# Reshaping a minibinder against a sigma-70 region 4 protein

The surface covered by this minibinder lay along one helix of the target and the loop leading into it, where exposed leucine, valine and phenylalanine side chains sat among charged neighbors. The target was an RNA polymerase sigma-70 region 4 domain-containing protein from an Oscillospiraceae bacterium.

Target sequence: MTEKKVLSEDIKKVEEYLKGYSLNRKLVELEKYEKEYFGGDEAEWEQELPAELPLARVRMFEIRHFVMGLENCEEKLLLYYHYIKGESMENCAELLGVSRSTAYRIKDRALSLAARSYAVS

Starting binder, 89 residues: GEEEEEEEEEEMVKLSSKQLKVLATILSIFEKFASNNEELMKIAKEIPKLLKKFLKAYEKGEKVSKKEYKKLIKLIEKFLEIDEEAEEQ

Predicted structure:
Amino acid sequence: MTEKKVLSEDIKKVEEYLKGYSLNRKLVELEKYEKEYFGGDEAEWEQELPAELPLARVRMFEIRHFVMGLENCEEKLLLYYHYIKGESMENCAELLGVSRSTAYRIKDRALSLAARSYAVS
Amino acid sequence: GEEEEEEEEEEMVKLSSKQLKVLATILSIFEKFASNNEELMKIAKEIPKLLKKFLKAYEKGEKVSKKEYKKLIKLIEKFLEIDEEAEEQ
């Protein structure tokens, strides 16, 4: 029970980390939209400092490379399609050539793999 | 009067604690990065050098060069553009 509880927390942490990709992509899109409609050289000093936009893009880069660095091909591809490309689990199943239930089993294995890699890094 | 250069004096600015947290996060990300892409690795080695300089300046209560801060931002943007182009393939 204790070991399973600790692993469950690690899985939650890594899934939150992976979900950060789409969250940061949305932040990038919102900042581009705001800059296009409201922006300009409003505050040169503030524009030149690290803003949320550079951090969001760096986080997207980090998360993408974390996923692509995983060793297991099927698990890596599922995480890539679902969390990086934003595909539904149904579409992930089609892309992998498996049933929907098998895709969810692959997801569970993939998150366990990612959790072990995430805890070490 | 000691206005030597009229165009651009090297302006010094003080980093906030919020900016420090952002820089430290970016540093941790780039310090872990490894790639066979020589161009990416060249830039990825430069970014931590500037970040560490800024973090050390903050720890000492010192200001940092606005010009070097702009350089840091441009290096990060260049890195990301090259990385994104490589992924298109």

The binder's first helix lay against target Leu55, Val58, Phe61 and Glu62, while its third helix reached target Leu49, Arg57, Phe61, Arg64 and His65. All structures were computed rather than measured, and every verdict on binding is a prediction drawn from a modeled interface. Each mutant was built on the best design so far and compared with it, and changes were carried forward only where stated.

## 1. Isoleucine in place of Phe33

Phe33, in a binder loop after the first helix, rested against target Phe61. With isoleucine there, computed binding stayed about the same, and the change was not kept. Isoleucine touched the same target ring, which suggests that this contact could be made by a nonpolar side chain without a ring of its own.

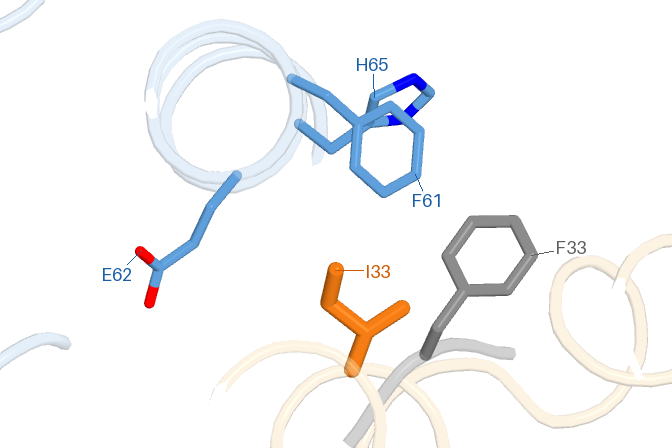
Isoleucine (orange) in place of binder Phe33 (gray), with target Phe61, Glu62 and His65 (blue). The close-ups each come from a single predicted structure, whose polar contacts are dashed; a bond that most other predictions lack is treated as absent in the text.

## 2. Methionine in place of Ile26

On the binder's first helix, Ile26 contacted target Leu55 and Val58. Methionine was predicted to improve binding, and this mutant became the best design so far. Met26 kept the contact with target Leu55 and exchanged Val58 for Pro54. Its longer, unbranched side chain probably settled more easily into this nonpolar patch.

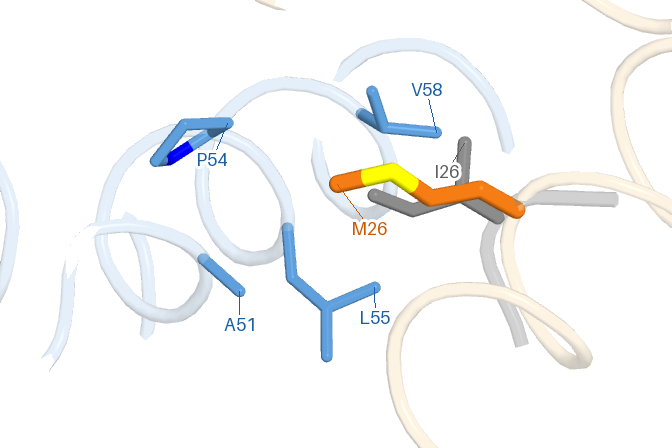
Methionine in place of binder Ile26, with target Ala51, Pro54, Leu55 and Val58.

## 3. Leucine in place of Asp83

Asp83, on the binder's third helix, touched target Phe61, formed a salt bridge with Arg64 and hydrogen-bonded to His65. Leucine was predicted to destabilize the complex severely. The mutant could not be placed reliably on the target, so its contacts were unknown. Leucine resembles aspartate in shape but can form neither polar interaction, a plausible cause of the loss.

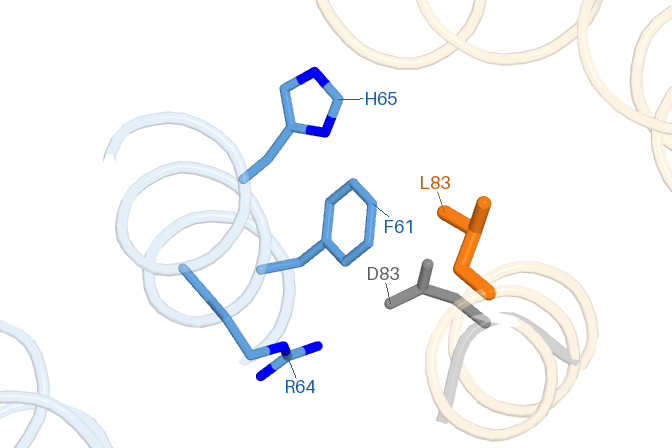
Leucine in place of binder Asp83, with target Phe61, Arg64 and His65.

## 4. Tyrosine in place of Glu8

Glu8 sat in the acidic loop at the start of the binder and had no lasting contact with the target. Tyrosine left the expected affinity essentially unchanged and was not retained. It found no steady partner either, so the position was probably too remote to matter.

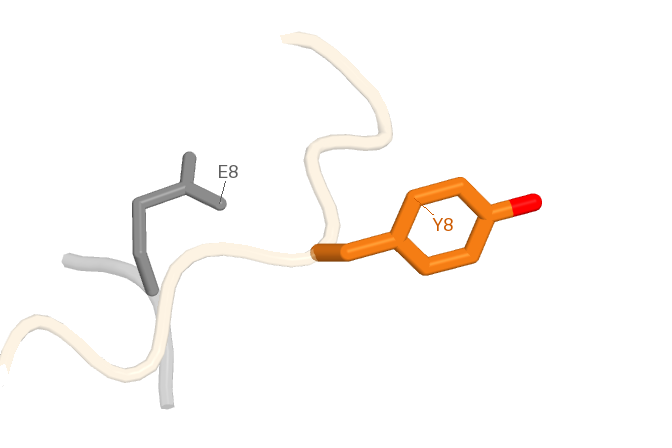
Tyrosine in place of binder Glu8, with the old binder laid onto the new pose and no target residue near enough to draw.

## 5. Methionine in place of Ile73, histidine in place of Asp83

Both changes fell on the binder's third helix, where Ile73 touched target Pro54 and Asp83 engaged target Phe61, Arg64 and His65. Computed binding went down. Met73 still met target Pro54, His83 kept the Phe61 contact and the His65 hydrogen bond, and binder Met26 gained target Val58. The salt bridge to target Arg64 was gone, a likely cost, although the effects of the two changes could not be separated.

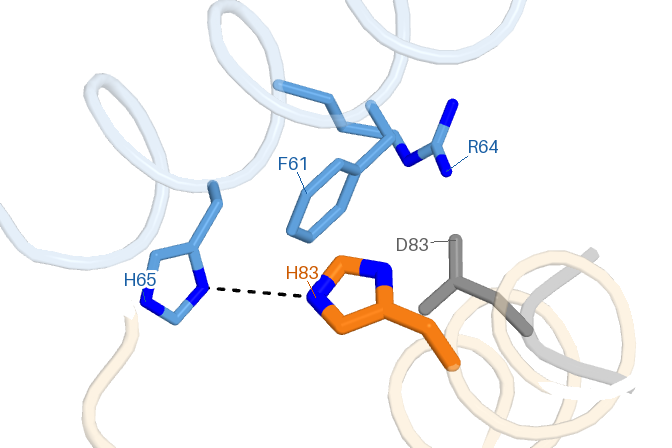
Histidine in place of binder Asp83, with target Phe61, Arg64 and His65.

## 6. Leucine in place of Ile29, tryptophan in place of Glu84

Ile29, on the binder's first helix, nestled among target Val58, Phe61 and Glu62, while Glu84, on the third, only grazed target Arg64. Together the changes were expected to reduce affinity sharply. Leu29 touched target Val58, Arg59 and Glu62 but no longer Phe61, and Trp84 made no steady contact. Leucine's different branching may have spoiled the fit against that ring, though the bulky tryptophan could also have contributed.

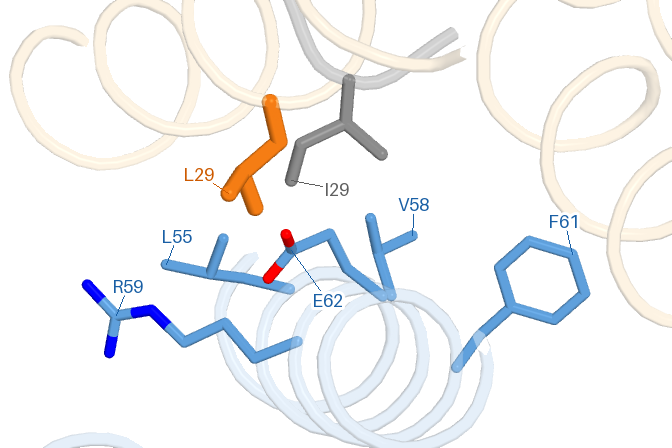
Leucine in place of binder Ile29, with target Leu55, Val58, Arg59, Phe61 and Glu62.

## 7. Tyrosine in place of Leu80

From the binder's third helix, Leu80 leaned on target Arg57 and Phe61. Tyrosine was predicted to impair binding greatly. It stayed beside target Arg57 but contacted Met60 instead of Phe61. The long, rigid side chain probably could not occupy the space that leucine had filled next to that ring.

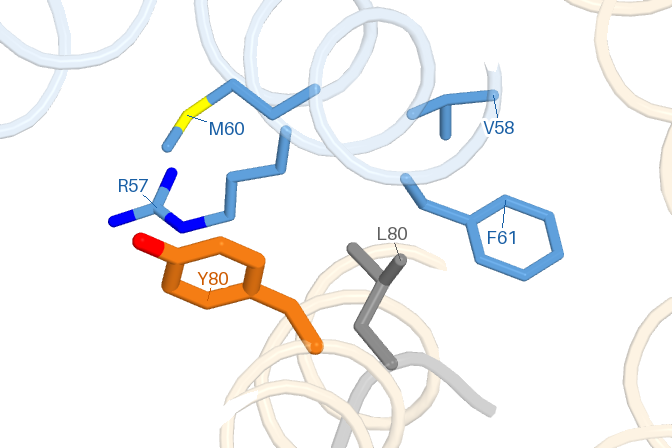
Tyrosine in place of binder Leu80, with target Arg57, Val58, Met60 and Phe61.

## 8. Arginine in place of Ile29

This change put a long, charged side chain where binder Ile29 met target Val58, Phe61 and Glu62. Computed binding fell steeply, and no dependable bound arrangement emerged. Although target Glu62 offered an opposite charge, arginine was presumably a poor substitute for a compact hydrocarbon between a valine and a phenylalanine.

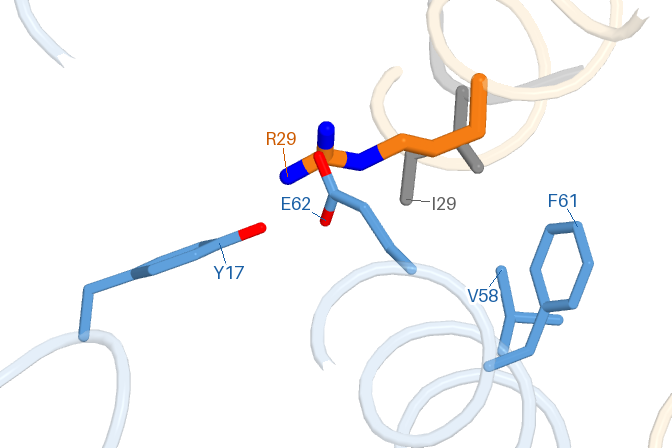
Arginine in place of binder Ile29, laid onto the earlier design's pose, with target Tyr17, Val58, Phe61 and Glu62.

## 9. Tyrosine in place of Met26

Met26, carried on the binder's first helix since the second mutant, lay against target Pro54 and Leu55. Tyrosine was predicted to destabilize the complex markedly. Yet it kept both contacts, added target Val58 and hydrogen-bonded to the backbone of Leu55. Those contacts did not explain the result, though accommodating a stiff ring may have introduced strain.

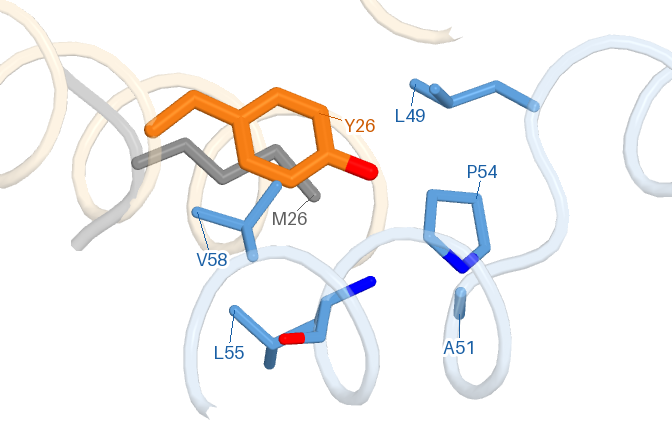
Tyrosine in place of binder Met26, with target Leu49, Ala51, Pro54, Leu55 and Val58.

## 10. Glutamine in place of Glu11

Glu11, in the binder's opening loop, had no regular partner on the target. Removing its charge with glutamine made no appreciable difference to computed binding, and the change was set aside. Gln11 also stayed unengaged. Elsewhere, binder Gln19 gained a hydrogen bond to the backbone of target Leu49, with no evident benefit.

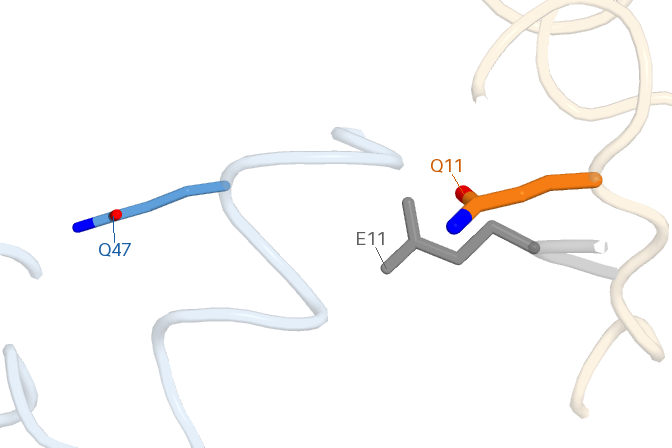
Glutamine in place of binder Glu11, with target Gln47.

## 11. Isoleucine in place of Thr25, arginine in place of Ile29

Along the binder's first helix, Thr25 touched target Leu55, and Ile29 touched target Val58, Phe61 and Glu62. The pair of changes was expected to reduce affinity greatly.

The binder shifted, bringing Ile25 against target Val58, while Arg29 contacted target Phe61 and formed a salt bridge with Glu62. Binder Met26 left target Pro54 and Leu55 for Val58, and binder Val22 moved from target Ala51 to Pro54. Arginine alone had already caused a large predicted loss, making it the likelier culprit despite its salt bridge.

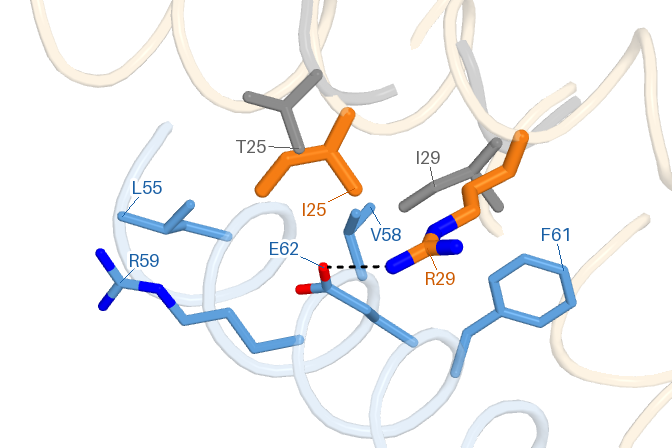
Isoleucine and arginine in place of binder Thr25 and Ile29, the old binder laid onto the new pose, with target Leu55, Val58, Arg59, Phe61 and Glu62.

## 12. Methionine in place of Asp83, tyrosine in place of Glu87

Asp83 and Glu87, a turn apart on the binder's third helix, both formed salt bridges with target Arg64, and Asp83 also engaged target Phe61 and His65. Replacing both was predicted to impair binding severely. The model gave no trustworthy placement for this mutant. Losing Asp83 would fit the earlier results at that position, but the tyrosine's share was unknown.

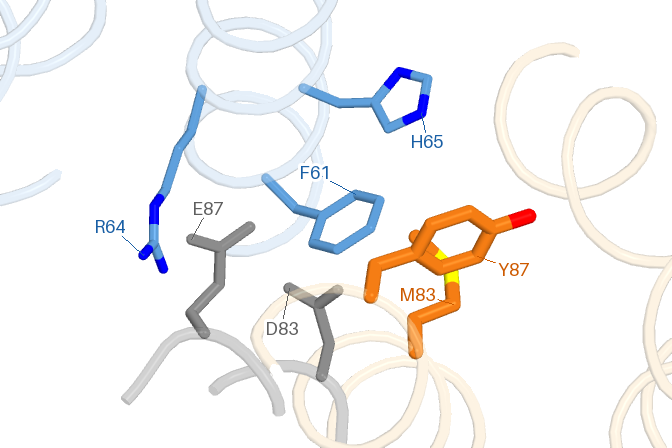
Methionine and tyrosine in place of binder Asp83 and Glu87, with target Phe61, Arg64 and His65.

## 13. Alanine in place of Glu77

Glu77, on the binder's third helix, merely brushed target Arg57. With alanine, computed binding went down. Ala77 had no steady contact, although binder Gln19 bonded to the backbone of target Leu49 and binder Asp83 pressed against target His65. The glutamate may have supplied a useful attraction to the arginine, since opposite charges interact even without close contact.

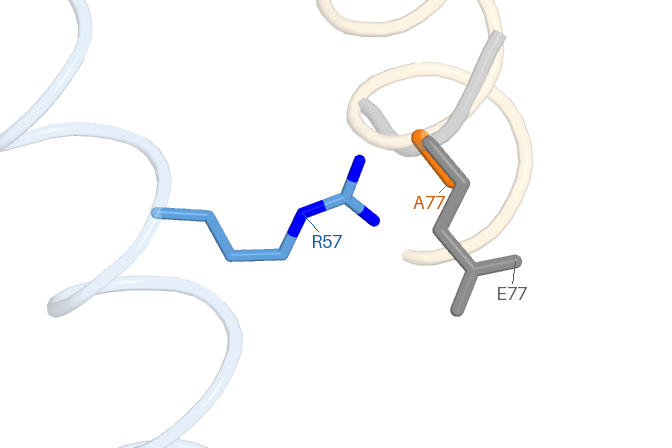
Alanine in place of binder Glu77, with target Arg57.

## 14. Proline in place of Leu80

Binder Leu80 sat within the third helix, against target Arg57 and Phe61. Proline was predicted to destabilize the complex strongly. It retained only the Arg57 contact, and the binder moved, bringing its Met26, Ile76 and Glu77 against target Val58, Pro54 and Arg57, respectively. As with tyrosine, losing target Phe61 probably mattered, and proline may also have distorted the helix because it cannot donate a backbone hydrogen bond.

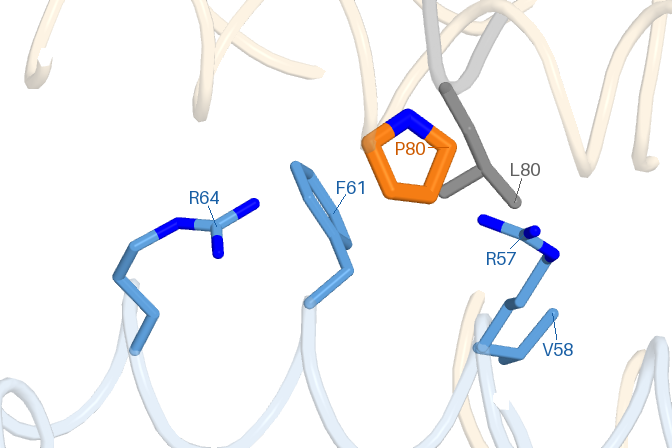
Proline in place of binder Leu80, with target Arg57, Val58, Phe61 and Arg64.

## 15. Aspartate in place of Thr25

Thr25 of the binder's first helix rested on target Leu55. Aspartate was expected to reduce affinity. It formed a salt bridge with target Arg59 but gave up Leu55, while binder Gln19 picked up contacts with target Leu49. The short, charged side chain apparently gained less from its ion pair than it lost in nonpolar contact.

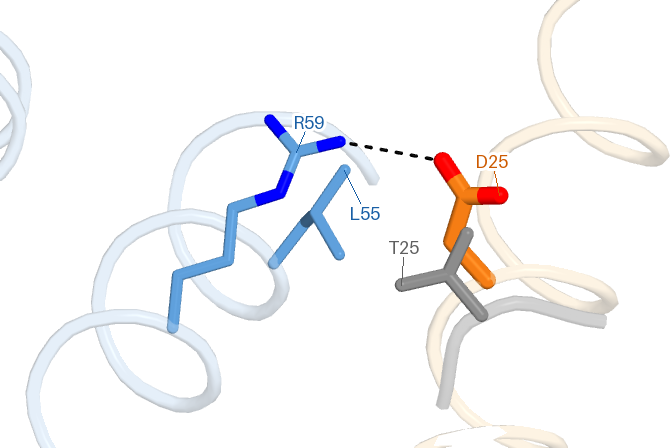
Aspartate in place of binder Thr25, with target Leu55 and Arg59.

## 16. Leucine in place of Ile73

Ile73, on the binder's third helix, contacted target Pro54. Changing it to its isomer sent computed binding far down. Leu73 still touched target Pro54 and also reached Leu49, so the contacts offered no clear explanation. Isoleucine's particular shape may have mattered, either at the interface or within the binder.

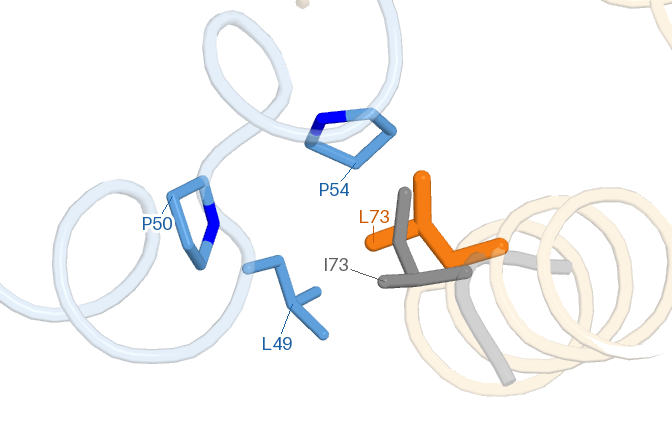
Leucine in place of binder Ile73, with target Leu49, Pro50 and Pro54.

## 17. Glutamine in place of Glu87

Near the end of the binder's third helix, Glu87 lay along target Arg64 and paired with its charge. Glutamine was predicted to leave binding much as it was, and was not adopted. Gln87 kept the contact without the salt bridge, and binder Gln19 again bonded to the backbone of target Leu49. The charge at position 87 therefore seemed dispensable, perhaps because binder Asp83 already paired with the same arginine.

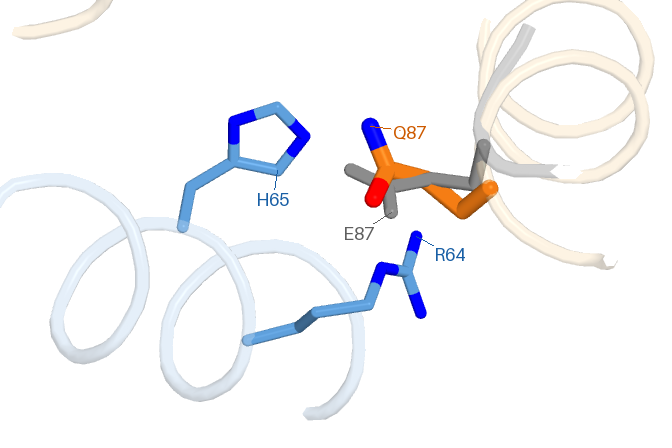
Glutamine in place of binder Glu87, with target Arg64 and His65.

## 18. Glutamine in place of Phe30

Phe30, on the binder's first helix, lay against target Val58. Glutamine was predicted to impair binding heavily. It made no lasting contact, binder Met26 lost target Pro54 and Leu55, and binder Thr25 slid from target Leu55 to Val58. Binder Gln19 bonded to target Leu49, but binder Lys21 came near the like charge of target Arg59. The phenylalanine ring probably helped seat this whole stretch of helix.

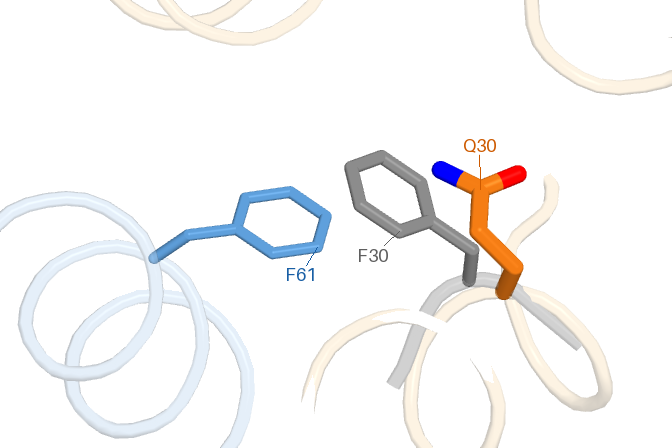
Glutamine in place of binder Phe30, the old binder laid onto the new pose, with target Phe61.

## 19. Glutamate in place of Thr25, methionine in place of Glu87

Thr25, on the binder's first helix, touched target Leu55, while Glu87, on the third, formed a salt bridge with target Arg64. Together the changes were predicted to stabilize the complex, and both were kept.

Glu25 held on to target Leu55 and added a salt bridge with Arg59, probably because it is a carbon longer than aspartate, which had managed only the bridge. Met87 gave up the charge pairing but spread across target Arg64, His65 and Met68, and binder Asp83 settled against target His65. Neither change was tested alone, so the gain could not be assigned to either.

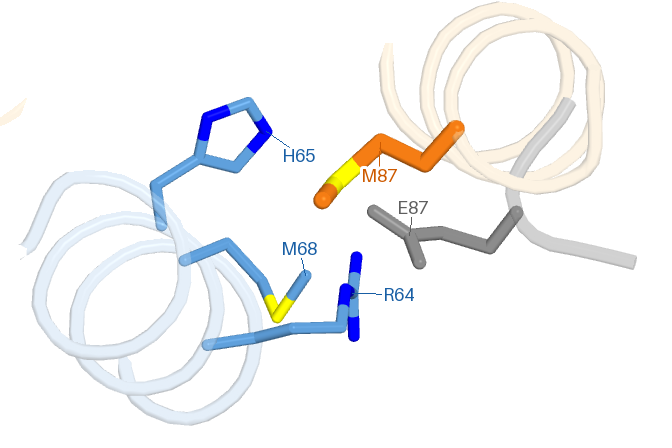
Methionine in place of binder Glu87, with target Arg64, His65 and Met68.

## What the predictions favor

The best design overall was mutant 19, with glutamate in place of Thr25, methionine in place of Ile26 and methionine in place of Glu87. Its computed binding was far above that of the starting binder, and its interface was modeled with confidence.

Final binder: GEEEEEEEEEEMVKLSSKQLKVLAEMLSIFEKFASNNEELMKIAKEIPKLLKKFLKAYEKGEKVSKKEYKKLIKLIEKFLEIDEEAMEQ

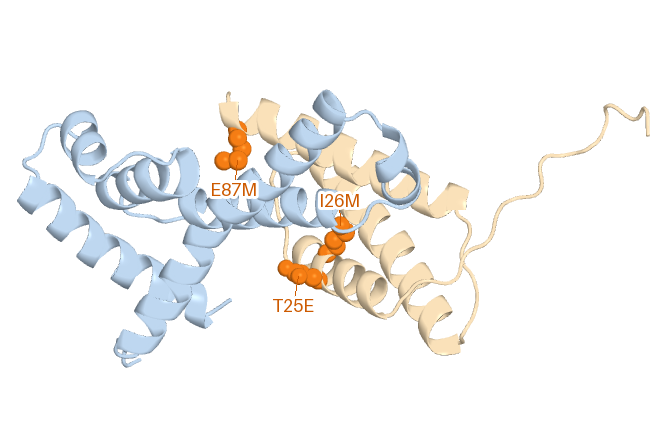
The whole final complex, with the target in pale blue, the binder in pale orange and the side chains that differ from the start as orange spheres.

The predictions favored closely fitted nonpolar side chains over target Pro54, Leu55, Val58 and Phe61. On the binder, that meant flexible methionine at 26, isoleucine at 29 and 73, phenylalanine at 30 and leucine at 80, while position 33 accepted either phenylalanine or isoleucine. Around this core, they favored acidic residues facing the target's arginines: binder Asp83 at target Arg64 and His65, and binder Glu77 near target Arg57. Binder Glu25, reaching target Arg59, was favored in combination with Met87, which extended the interface to target Met68.

The same predictions argued against tyrosine at binder positions 26 and 80, proline at 80, arginine at 29, glutamine at 30, leucine at 73 and the removal of Asp83 or Glu77. Changes at 8 and 11 offered nothing. New salt bridges accompanied weaker predicted binding when nearby nonpolar contacts were lost, so the favored approach was to add charge pairs at the rim while preserving the fit of the core.